Scientist: How can a small helical protein grip a site made largely of loops, where charges, exposed backbone and nonpolar groups lie side by side? The target is the bacterial pyridoxal 5'-phosphate synthase subunit PdxT, and the design is a 94-residue minibinder.

The target sequence is: MARNEQARHAGESGSGFTVGVLALQGGFERHRGCLERLGVRVRLVRTPADLQAIDALVIPGGESTAMLTLAGDRGLDALRRFVRERPTFGTCAGAILLARAVDDPPQPAVGALDISIRRNAYGRQPQSSIRLGMLGDSPLEMVFIRAPRIERVGPGVEVLAREGGDPVLVRQGHVMAATFHPELGDDTRVHQIFLETARNPFIDRLSARQA

The starting binder is: MSEEEKREANKAMARLLAALYNYHGVYVAYKNGNRDDELYWKAESAFDKGVDDLIKFMTIEEAKEFARRFDELPPDASAEEIARFIIEFMREIM

Modelled complex:
């Protein structure tokens, strides 16, 4: 009896897994393309209500001001609750939004990742380049465009990729952040790692319920 | 690129250039003691969004070249130097 209910629910949930892409302005198309090549349903997120229709969220770069004004303080609180409970991947401005500490200058943030991140402030050394970094032991071409810099990584944070010794892709639980643009290229491995991260908690939740 | 796409790219470039000059002005005020953190990060975000919007009109290879050449600008490039780079790059690909 309980097995039949779980099977029906799991089947419906599995067929309905949806990744949201924050889509306030324009940088979302390439992230959507990467995710669709990996075989998942994608939904554009423009309002706090759209968060109710998704299982995981991608926050593209360049959307930080729009993200914070999406619904003011209530919108930021809704995003904080979402990120605590459901997988989220932020790139560039999205990584800044997820960090615990933001410098040059400080800004409001979700604070879900135990990292310090420094903004690419005007009048400093440019942080735009194409570099070959390391995703684990495998090389990955990384496109940096006015990239923020992760300066400190807390003990609970996994460094998934480095460039020149700098952490550039990190994960803590179900939250991931990249300082580069993984959507600018044919390589979908970063998005694949996010999907694997997002799907593993679902399997663990089913196992915990059965125990 | 179609004529409509060229018009939209030119609009995106105009918005980016306006955001660049506003960001420059806000940065100068910030450095000179007018420390408004919210105004500063909003100006920076508008410039970054403008860059992301313009990249939509580029192929992946053009976007990579844009990033590469942006890196070659002087560390303290002026707003005029950055603007000139943006204009020249877009003329080459349009």
């Amino acid at each position: 009896m309980a097995r039949n209910e779980q099977a029906r629910h799991a089947g419906e949930s599995g067929s309905g897994f949806t990744v949201g892409v924050l889509a306030l302005q324009g940088g979302f198309e390439r992230h959507r393309g990467c995710l669709e090549r990996l075989g998942v349903r994608v939904r554009l997120v423009r309002t706090p209500a759209d968060l109710q229709a998704i299982d995981a969220l991608v926050i593209p770069g360049g959307e930080s001001t729009a993200m914070l004004t999406l619904a003011g303080d209530r919108g930021l609180d809704a995003l904080r609750r979402f990120v605590r409970e459901r997988p989220t991947f932020g790139t560039c401005a999205g990584a800044i939004l997820l960090a615990r500490a933001v410098d040059d200058p400080p800004q409001p943030a979700v604070g879900a990742l135990d990292i310090s991140i420094r903004r690419n402030a005007y009048g400093r050394q440019p942080q735009s380049s194409i570099r070959l970094g390391m995703l684990g032991d495998s090389p990955l071409e990384m496109v940096f465009i006015r990239a923020p810099r992760i300066e400190r990584v807390g003990p609970g944070v996994e460094v998934l990729a480095r460039e020149g010794g700098d952490p550039v892709l990190v994960r803590q639980g179900h939250v991931m952040a990249a300082t580069f643009h993984p959507e600018l290229g044919d390589d979908t491995r970063v998005h694949q790692i996010f999907l694997e991260t997002a799907r593993n908690p679902f399997i663990d939740r089913l196992s915990a319920r059965q125990a | 690129m179609s004529e409509e796409e060229k018009r939209e790219a030119n609009k995106a470039m105009a918005r980016l250039l306006a955001a660049l000059y506003n960001y420059h002005g806000v940065y100068v005020a910030y450095k000179n003691g007018n420390r408004d953190d919210e105004l500063y990060w909003k100006a920076e975000s508008a410039f970054d969004k403008g860059v992301d919007d313009l990249i939509k009109f580029m192929t992946i290879e053009e976007a990579k070249e844009f990033a590469r050449r942006f890196d070659e600008l002087p560390p303290d490039a002026s707003a005029e130097e950055i603007a000139r780079f943006i204009i020249e790059f877009m003329r080459e690909i349009m």

Colleague: All the structures and outcomes here are computed predictions, unverified by measurement. Each variant makes substitutions in the template, meaning the best binder design so far, and is compared with it.

Scientist: Is R68W, in helix 3, worse at binding than the template?

Colleague: No, they are predicted to be comparable, so Arg68 stays. The arginine only grazes target Ile130, and tryptophan only grazes target Ser128 and Ile130. Neither seems engaged enough to matter much.

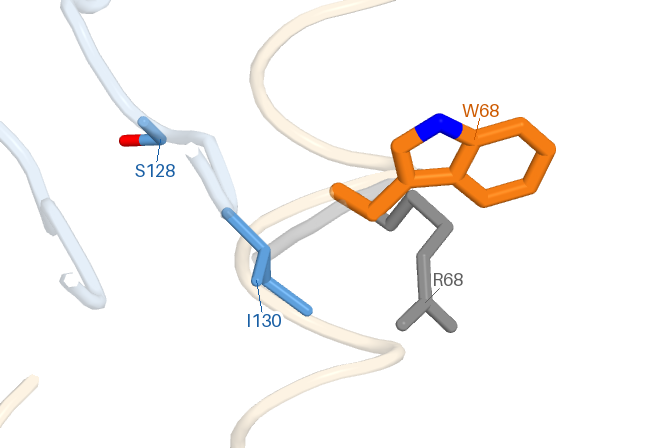
R68W beside target Ser128 and Ile130, with the old side chain gray, the new one orange and target residues blue. The close-ups each come from a single predicted structure, whose polar contacts are dashed; the discussion ignores those that don't recur across predictions.

Scientist: Does Y23N, in helix 1, leave binding increased, decreased or unchanged?

Colleague: Increased, by prediction, and Y23N enters the template. Binder Tyr23 rests against target Tyr122 and hydrogen-bonds to its backbone, whereas asparagine hardly reaches it. Elsewhere, the salt bridge to target Arg119 passes from binder Glu44 to Asp48, binder Ile55 and Ala63 gain contacts, and binder Tyr27 loses a hydrogen bond. The benefit may come from this wider resettling.

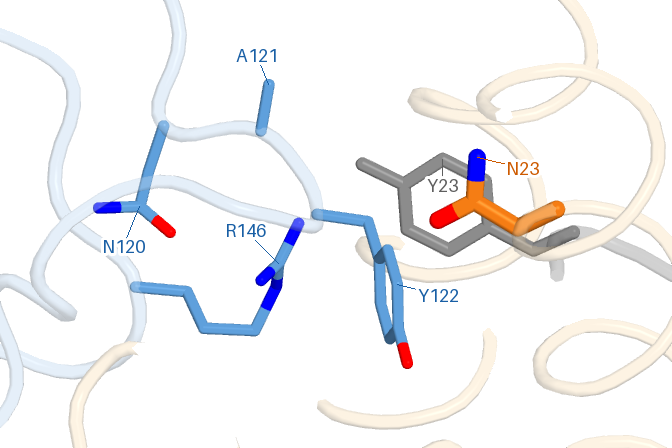
Y23N near target Ala121, Tyr122 and Arg146.

Scientist: Does S45W, in helix 2, raise, lower or preserve binding?

Colleague: It lowers predicted binding. Binder Ser45 sits against target Thr65 and hydrogen-bonds to target Arg119. Tryptophan gives up that bond and leans on target Ser64 and Arg119. Its ring may be too bulky for this polar spot.

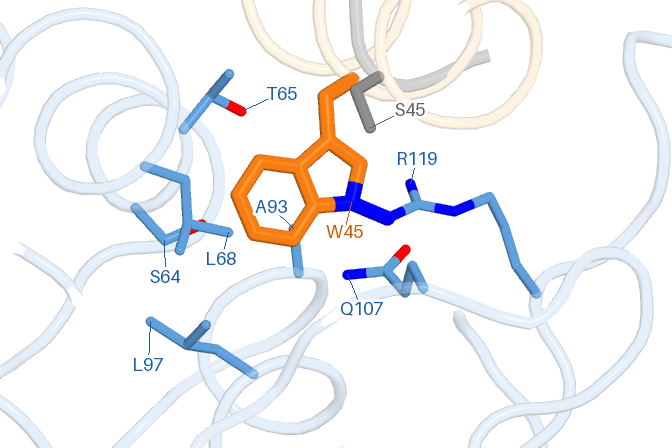
S45W among target Ser64, Thr65 and Arg119.

Scientist: Is the D48M variant, a turn further along, a stronger binder than the template?

Colleague: No, it is modelled as weaker. Binder Asp48 forms salt bridges with target Arg119 and Arg146, while methionine reaches target Ala93 and Ile96 instead. That nonpolar contact apparently cannot repay the lost charge pairing.

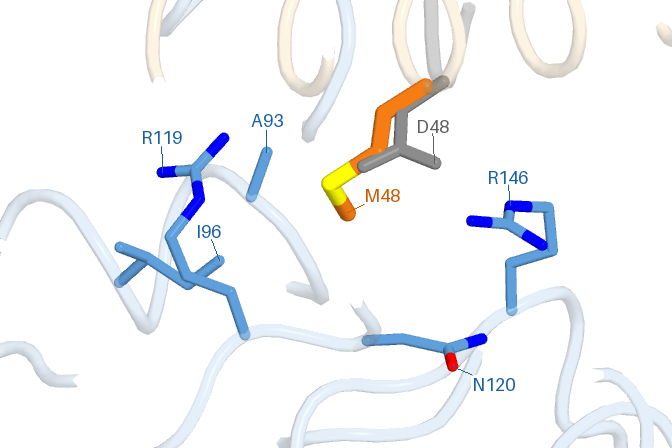
D48M with target Ala93, Ile96, Arg119 and Arg146.

Scientist: Which way does E44R, also in helix 2, shift affinity?

Colleague: Downward, with a large predicted drop. Binder Glu44 pairs with target Arg146 and hydrogen-bonds to the backbone of target Tyr122. Arginine finds other backbone partners, target Asn120 and Ala121, but brings positive charge close to target Arg119 and Arg146. Repulsion probably outweighs the new bonds.

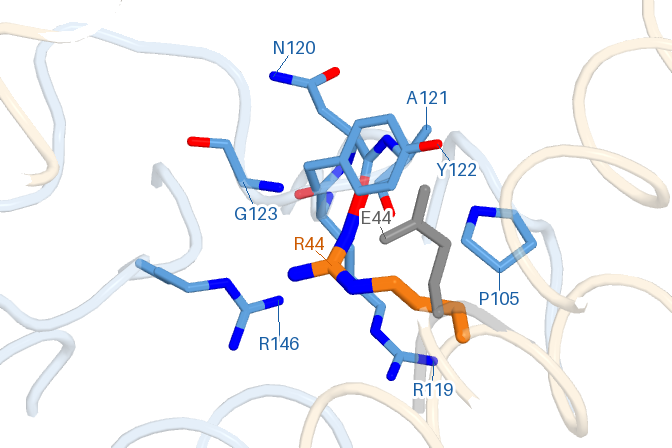
E44R with target Arg119, Asn120, Ala121, Tyr122 and Arg146.

Scientist: Does D48H bind worse than the template?

Colleague: Yes, it is predicted to be worse. Histidine lies against target Arg146, but the aspartate's salt bridges are gone. A polar, mostly neutral ring seems a poor replacement for a carboxylate here.

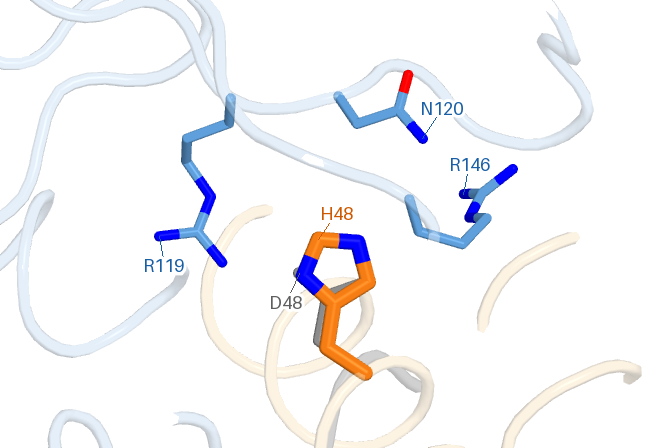
D48H beside target Arg119 and Arg146.

Scientist: How would you classify the effect of S45L on binding?

Colleague: As about unchanged in the predictions, so Ser45 stays. Leucine loses the hydrogen bond to target Arg119 but nestles against target Thr65 and Leu68, perhaps an even trade. The serine's bond thus looks dispensable, which suggests that tryptophan's problem is size or shape.

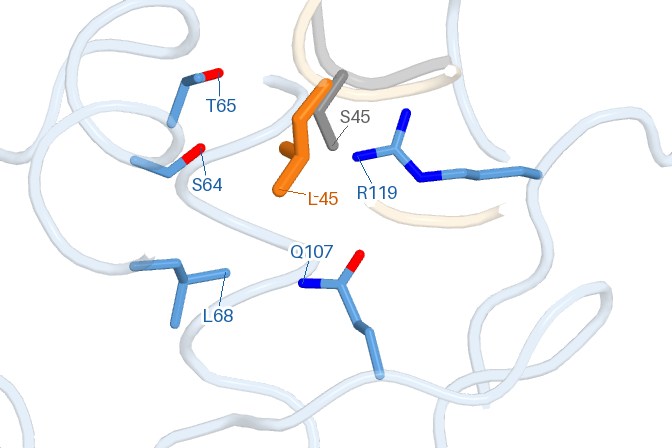
S45L with target Thr65, Leu68 and Arg119.

Scientist: Is binding raised, lowered or preserved by K49E, in helix 2?

Colleague: Preserved, as modelled, and the template keeps Lys49. The lysine hydrogen-bonds to target Gln25. Glutamate instead meets target Gly62 and bonds to the side chain and backbone of target Thr65. With neutral polar partners available to both, either charge seems acceptable.

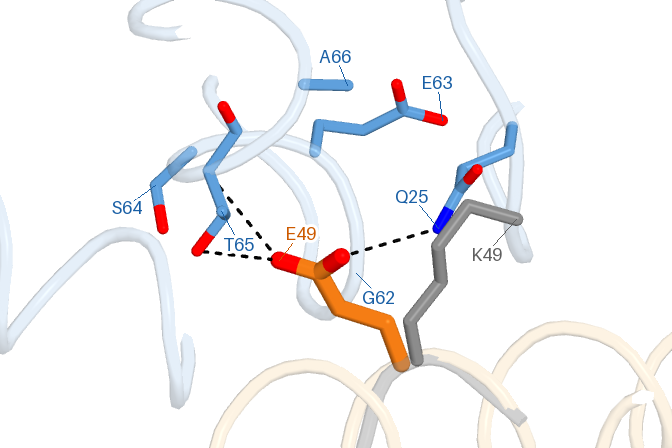
K49E near target Gln25, Gly62 and Thr65.

Scientist: Does F47W/D52R, both in helix 2, make a stronger binder?

Colleague: No, it is predicted to be far weaker. In the template, Phe47 lies against target Arg146, and Asp52 hydrogen-bonds to the backbone of target Gly62. The variant cannot be placed reliably on the target, so there are no new contacts to interpret, and neither substitution can be blamed alone.

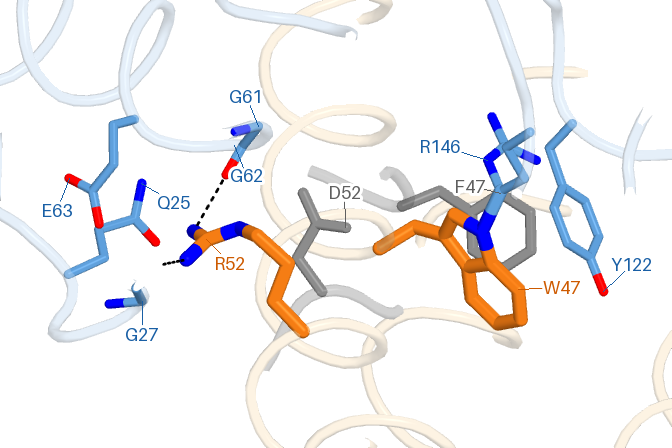
F47W/D52R with target Gly61, Gly62 and Arg146.

Scientist: In which direction does W41Q, earlier in that helix, move affinity?

Colleague: Downward; computed affinity falls steeply. Binder Trp41 spreads across target Leu68, Gln107 and Pro108, and glutamine keeps only Gln107. The broad ring probably covers nonpolar surface that a smaller, polar side chain cannot.

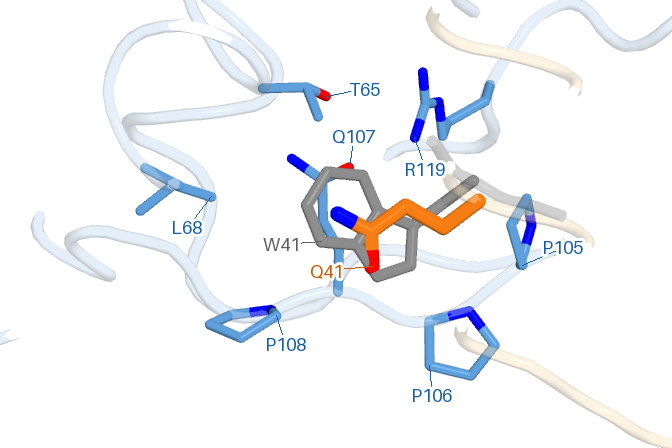
W41Q with target Leu68, Gln107 and Pro108.

Scientist: Is the D48K variant worse at binding than the template?

Colleague: Yes, far worse by prediction. Lysine hydrogen-bonds to the backbone of target Arg146, but forfeits the salt bridges and sets a positive charge beside that arginine. Attraction likely turns into repulsion.

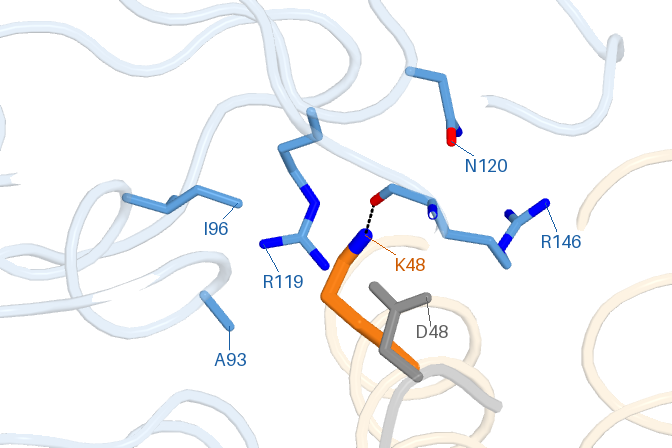
D48K near target Arg119, Asn120 and Arg146.

Scientist: With D48G, is binding increased, decreased or unchanged?

Colleague: Predicted binding is decreased. Glycine makes no lasting contact where aspartate bridges target Arg119 and Arg146. It may also loosen the helix, but the missing negative charge is what it shares with methionine, histidine and lysine.

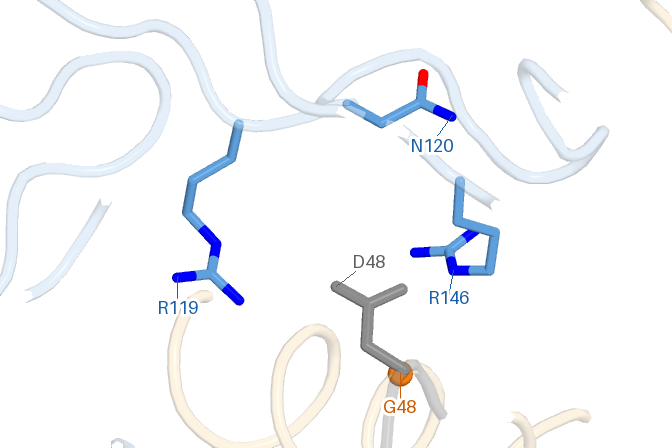
D48G beside target Arg119 and Arg146.

Scientist: Does I60F, in helix 3, raise, lower or preserve binding?

Colleague: It is expected to lower it. Binder Ile60 fits against target Leu184 and Gly185. Phenylalanine keeps both and adds target Val143, while binder Ala63 loses its contact with Leu184. The ring may disturb nearby packing, though the contacts give no clear explanation.

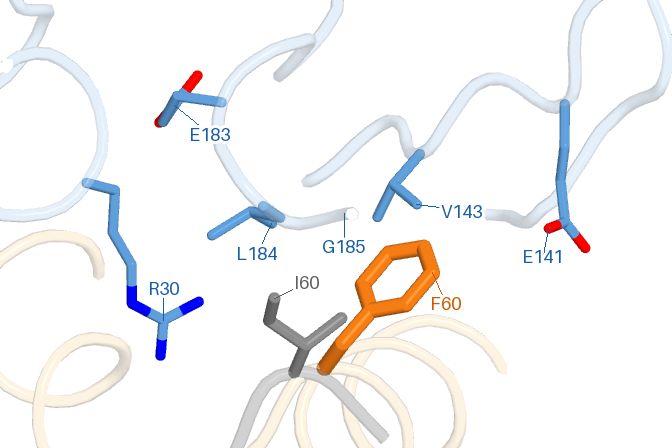
I60F with target Val143, Leu184 and Gly185.

Scientist: Is Y40L/K56A, toward opposite ends of helix 2, stronger than the template?

Colleague: Yes, it is predicted to be stronger, and both substitutions carry forward. Leucine rests on target Pro105 as tyrosine does, and alanine, like lysine, only skims target Gly26, Gly27 and Arg30. Binder Glu44 switches its salt bridge from target Arg146 to Arg119. Removing a positive charge near Arg30 might help, but the two effects cannot be separated.

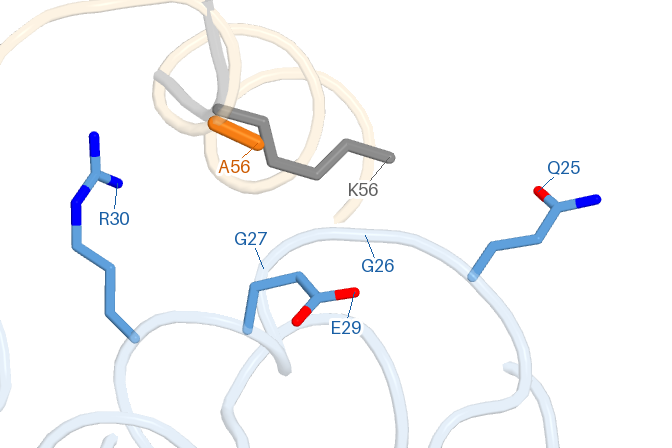
K56A near target Gly26, Gly27 and Arg30.

Scientist: Which way does affinity go with I82T, in helix 4?

Colleague: Neither way appreciably, as computed, so Ile82 stays. Isoleucine touches target Tyr122, while threonine has no stable partner on the target. That contact appears to contribute little.

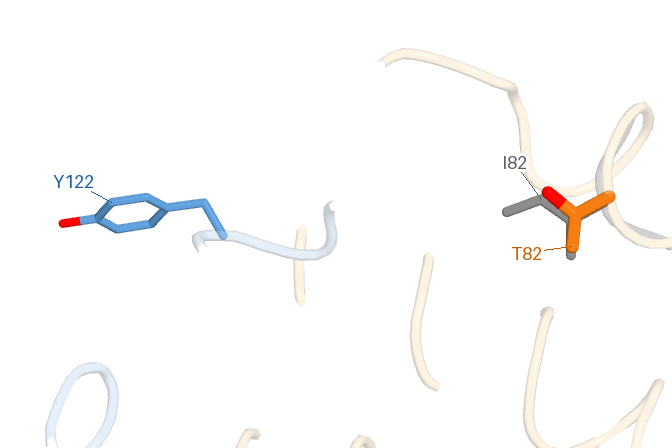
I82T beside target Tyr122.

Scientist: Does I60M/S78F, in helix 3 and the following loop, bind worse than the template?

Colleague: Yes, the prediction is far worse. Methionine keeps the isoleucine's contact with target Gly185 but loses target Leu184. Binder position 78 merely brushes target Tyr122 with either side chain. Poorer packing at position 60 is plausible, but S78F could also be responsible.

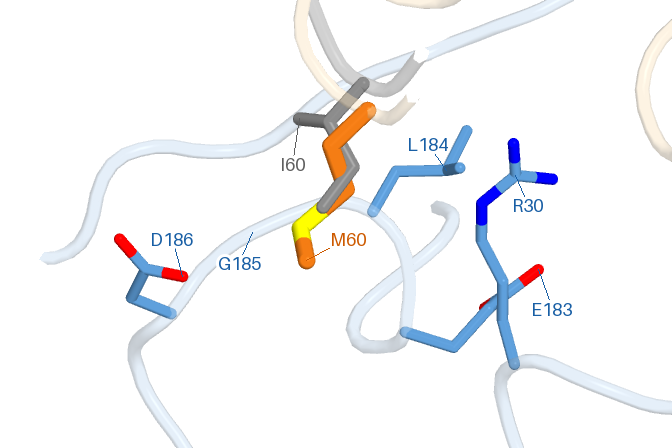
I60M with target Leu184 and Gly185.

Scientist: How would you classify the effect of W41K?

Colleague: As a large decrease in predicted binding. In this template, Trp41 covers target Leu68, Pro105, Gln107 and Pro108, while lysine scarcely reaches target Pro105 and Arg119. Binder Asp37 and Leu40 also lose hold of Pro105. As with glutamine, the missing ring is the likely cause.

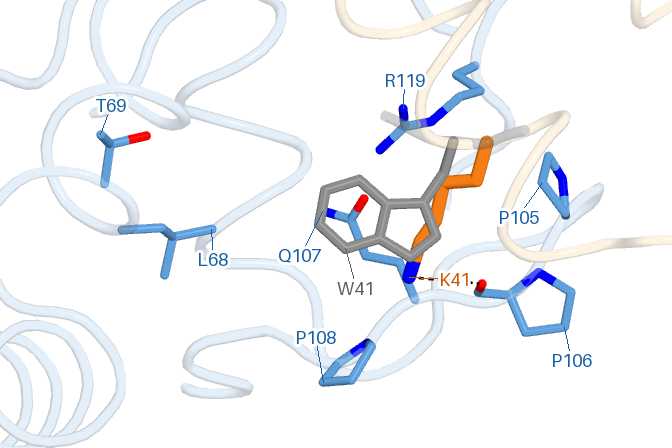
W41K with target Leu68, Pro105, Gln107, Pro108 and Arg119.

Scientist: Does D71G, in helix 3, raise, lower or preserve binding?

Colleague: It raises predicted binding and joins the template. Aspartate sits against target Ser128, whereas glycine only grazes target Gln125, Pro126 and Ser128. Elsewhere, binder Asn23 settles onto target Tyr122, and binder Ser45 moves its hydrogen bond from target Arg119 to Thr65. Removing the side chain may let the binder seat better, though the local contacts do not explain the gain.

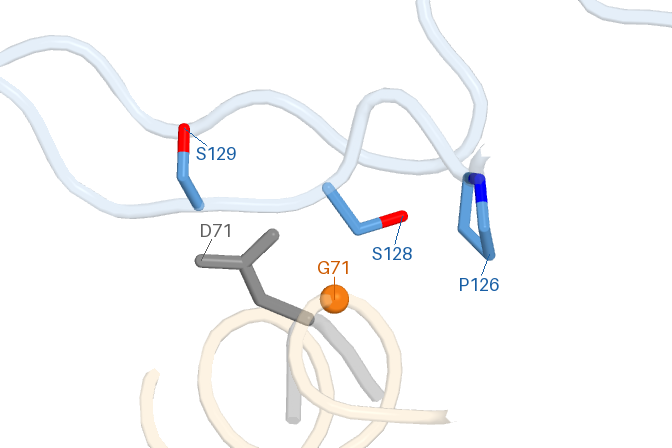
D71G near target Pro126, Ser128 and Ser129.

Scientist: Which design ranks best overall?

Colleague: The one carrying Y23N/Y40L/K56A/D71G. It is predicted to bind far better than the start, with a confidently modelled interface.

Its sequence is: MSEEEKREANKAMARLLAALYNNHGVYVAYKNGNRDDELLWKAESAFDKGVDDLIAFMTIEEAKEFARRFGELPPDASAEEIARFIIEFMREIM

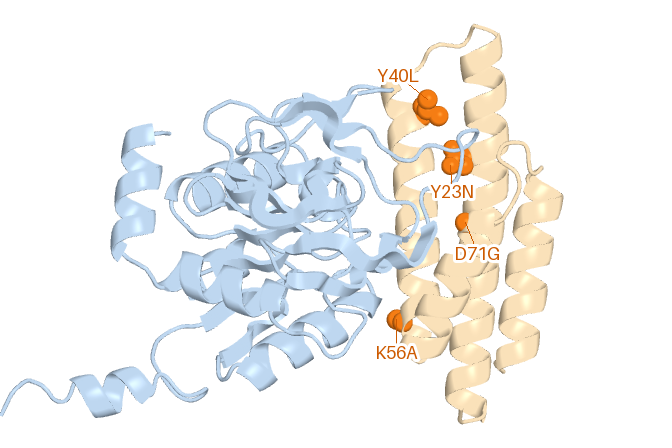
The final complex, with the target pale blue, the binder pale orange and the substitutions Y23N/Y40L/K56A/D71G as orange spheres.

Scientist: So what does this target want from a binder?

Colleague: The predictions favor an interface built on binder helix 2, with acidic side chains at positions 44 and 48 facing target Arg119 and Arg146, and tryptophan at 41 covering the target's proline-rich loop. In helix 3, they prefer isoleucine at 60, against target Leu184 and Gly185. Binder Phe47 and Asp52 look worth keeping, though they are only changed together. Helix 1 gathers around target Tyr122.

They also favor smaller side chains at some binder positions: asparagine at 23, glycine at 71 and, as a pair, leucine at 40 with alanine at 56. Positions 49, 68 and 82 tolerate the substitutions tried, and 45 accepts serine or leucine. They disfavor aromatic bulk at 45 or 60, neutral residues at 48 and, most strongly among single substitutions, losing the ring at 41 or placing a positive charge at 44 or 48.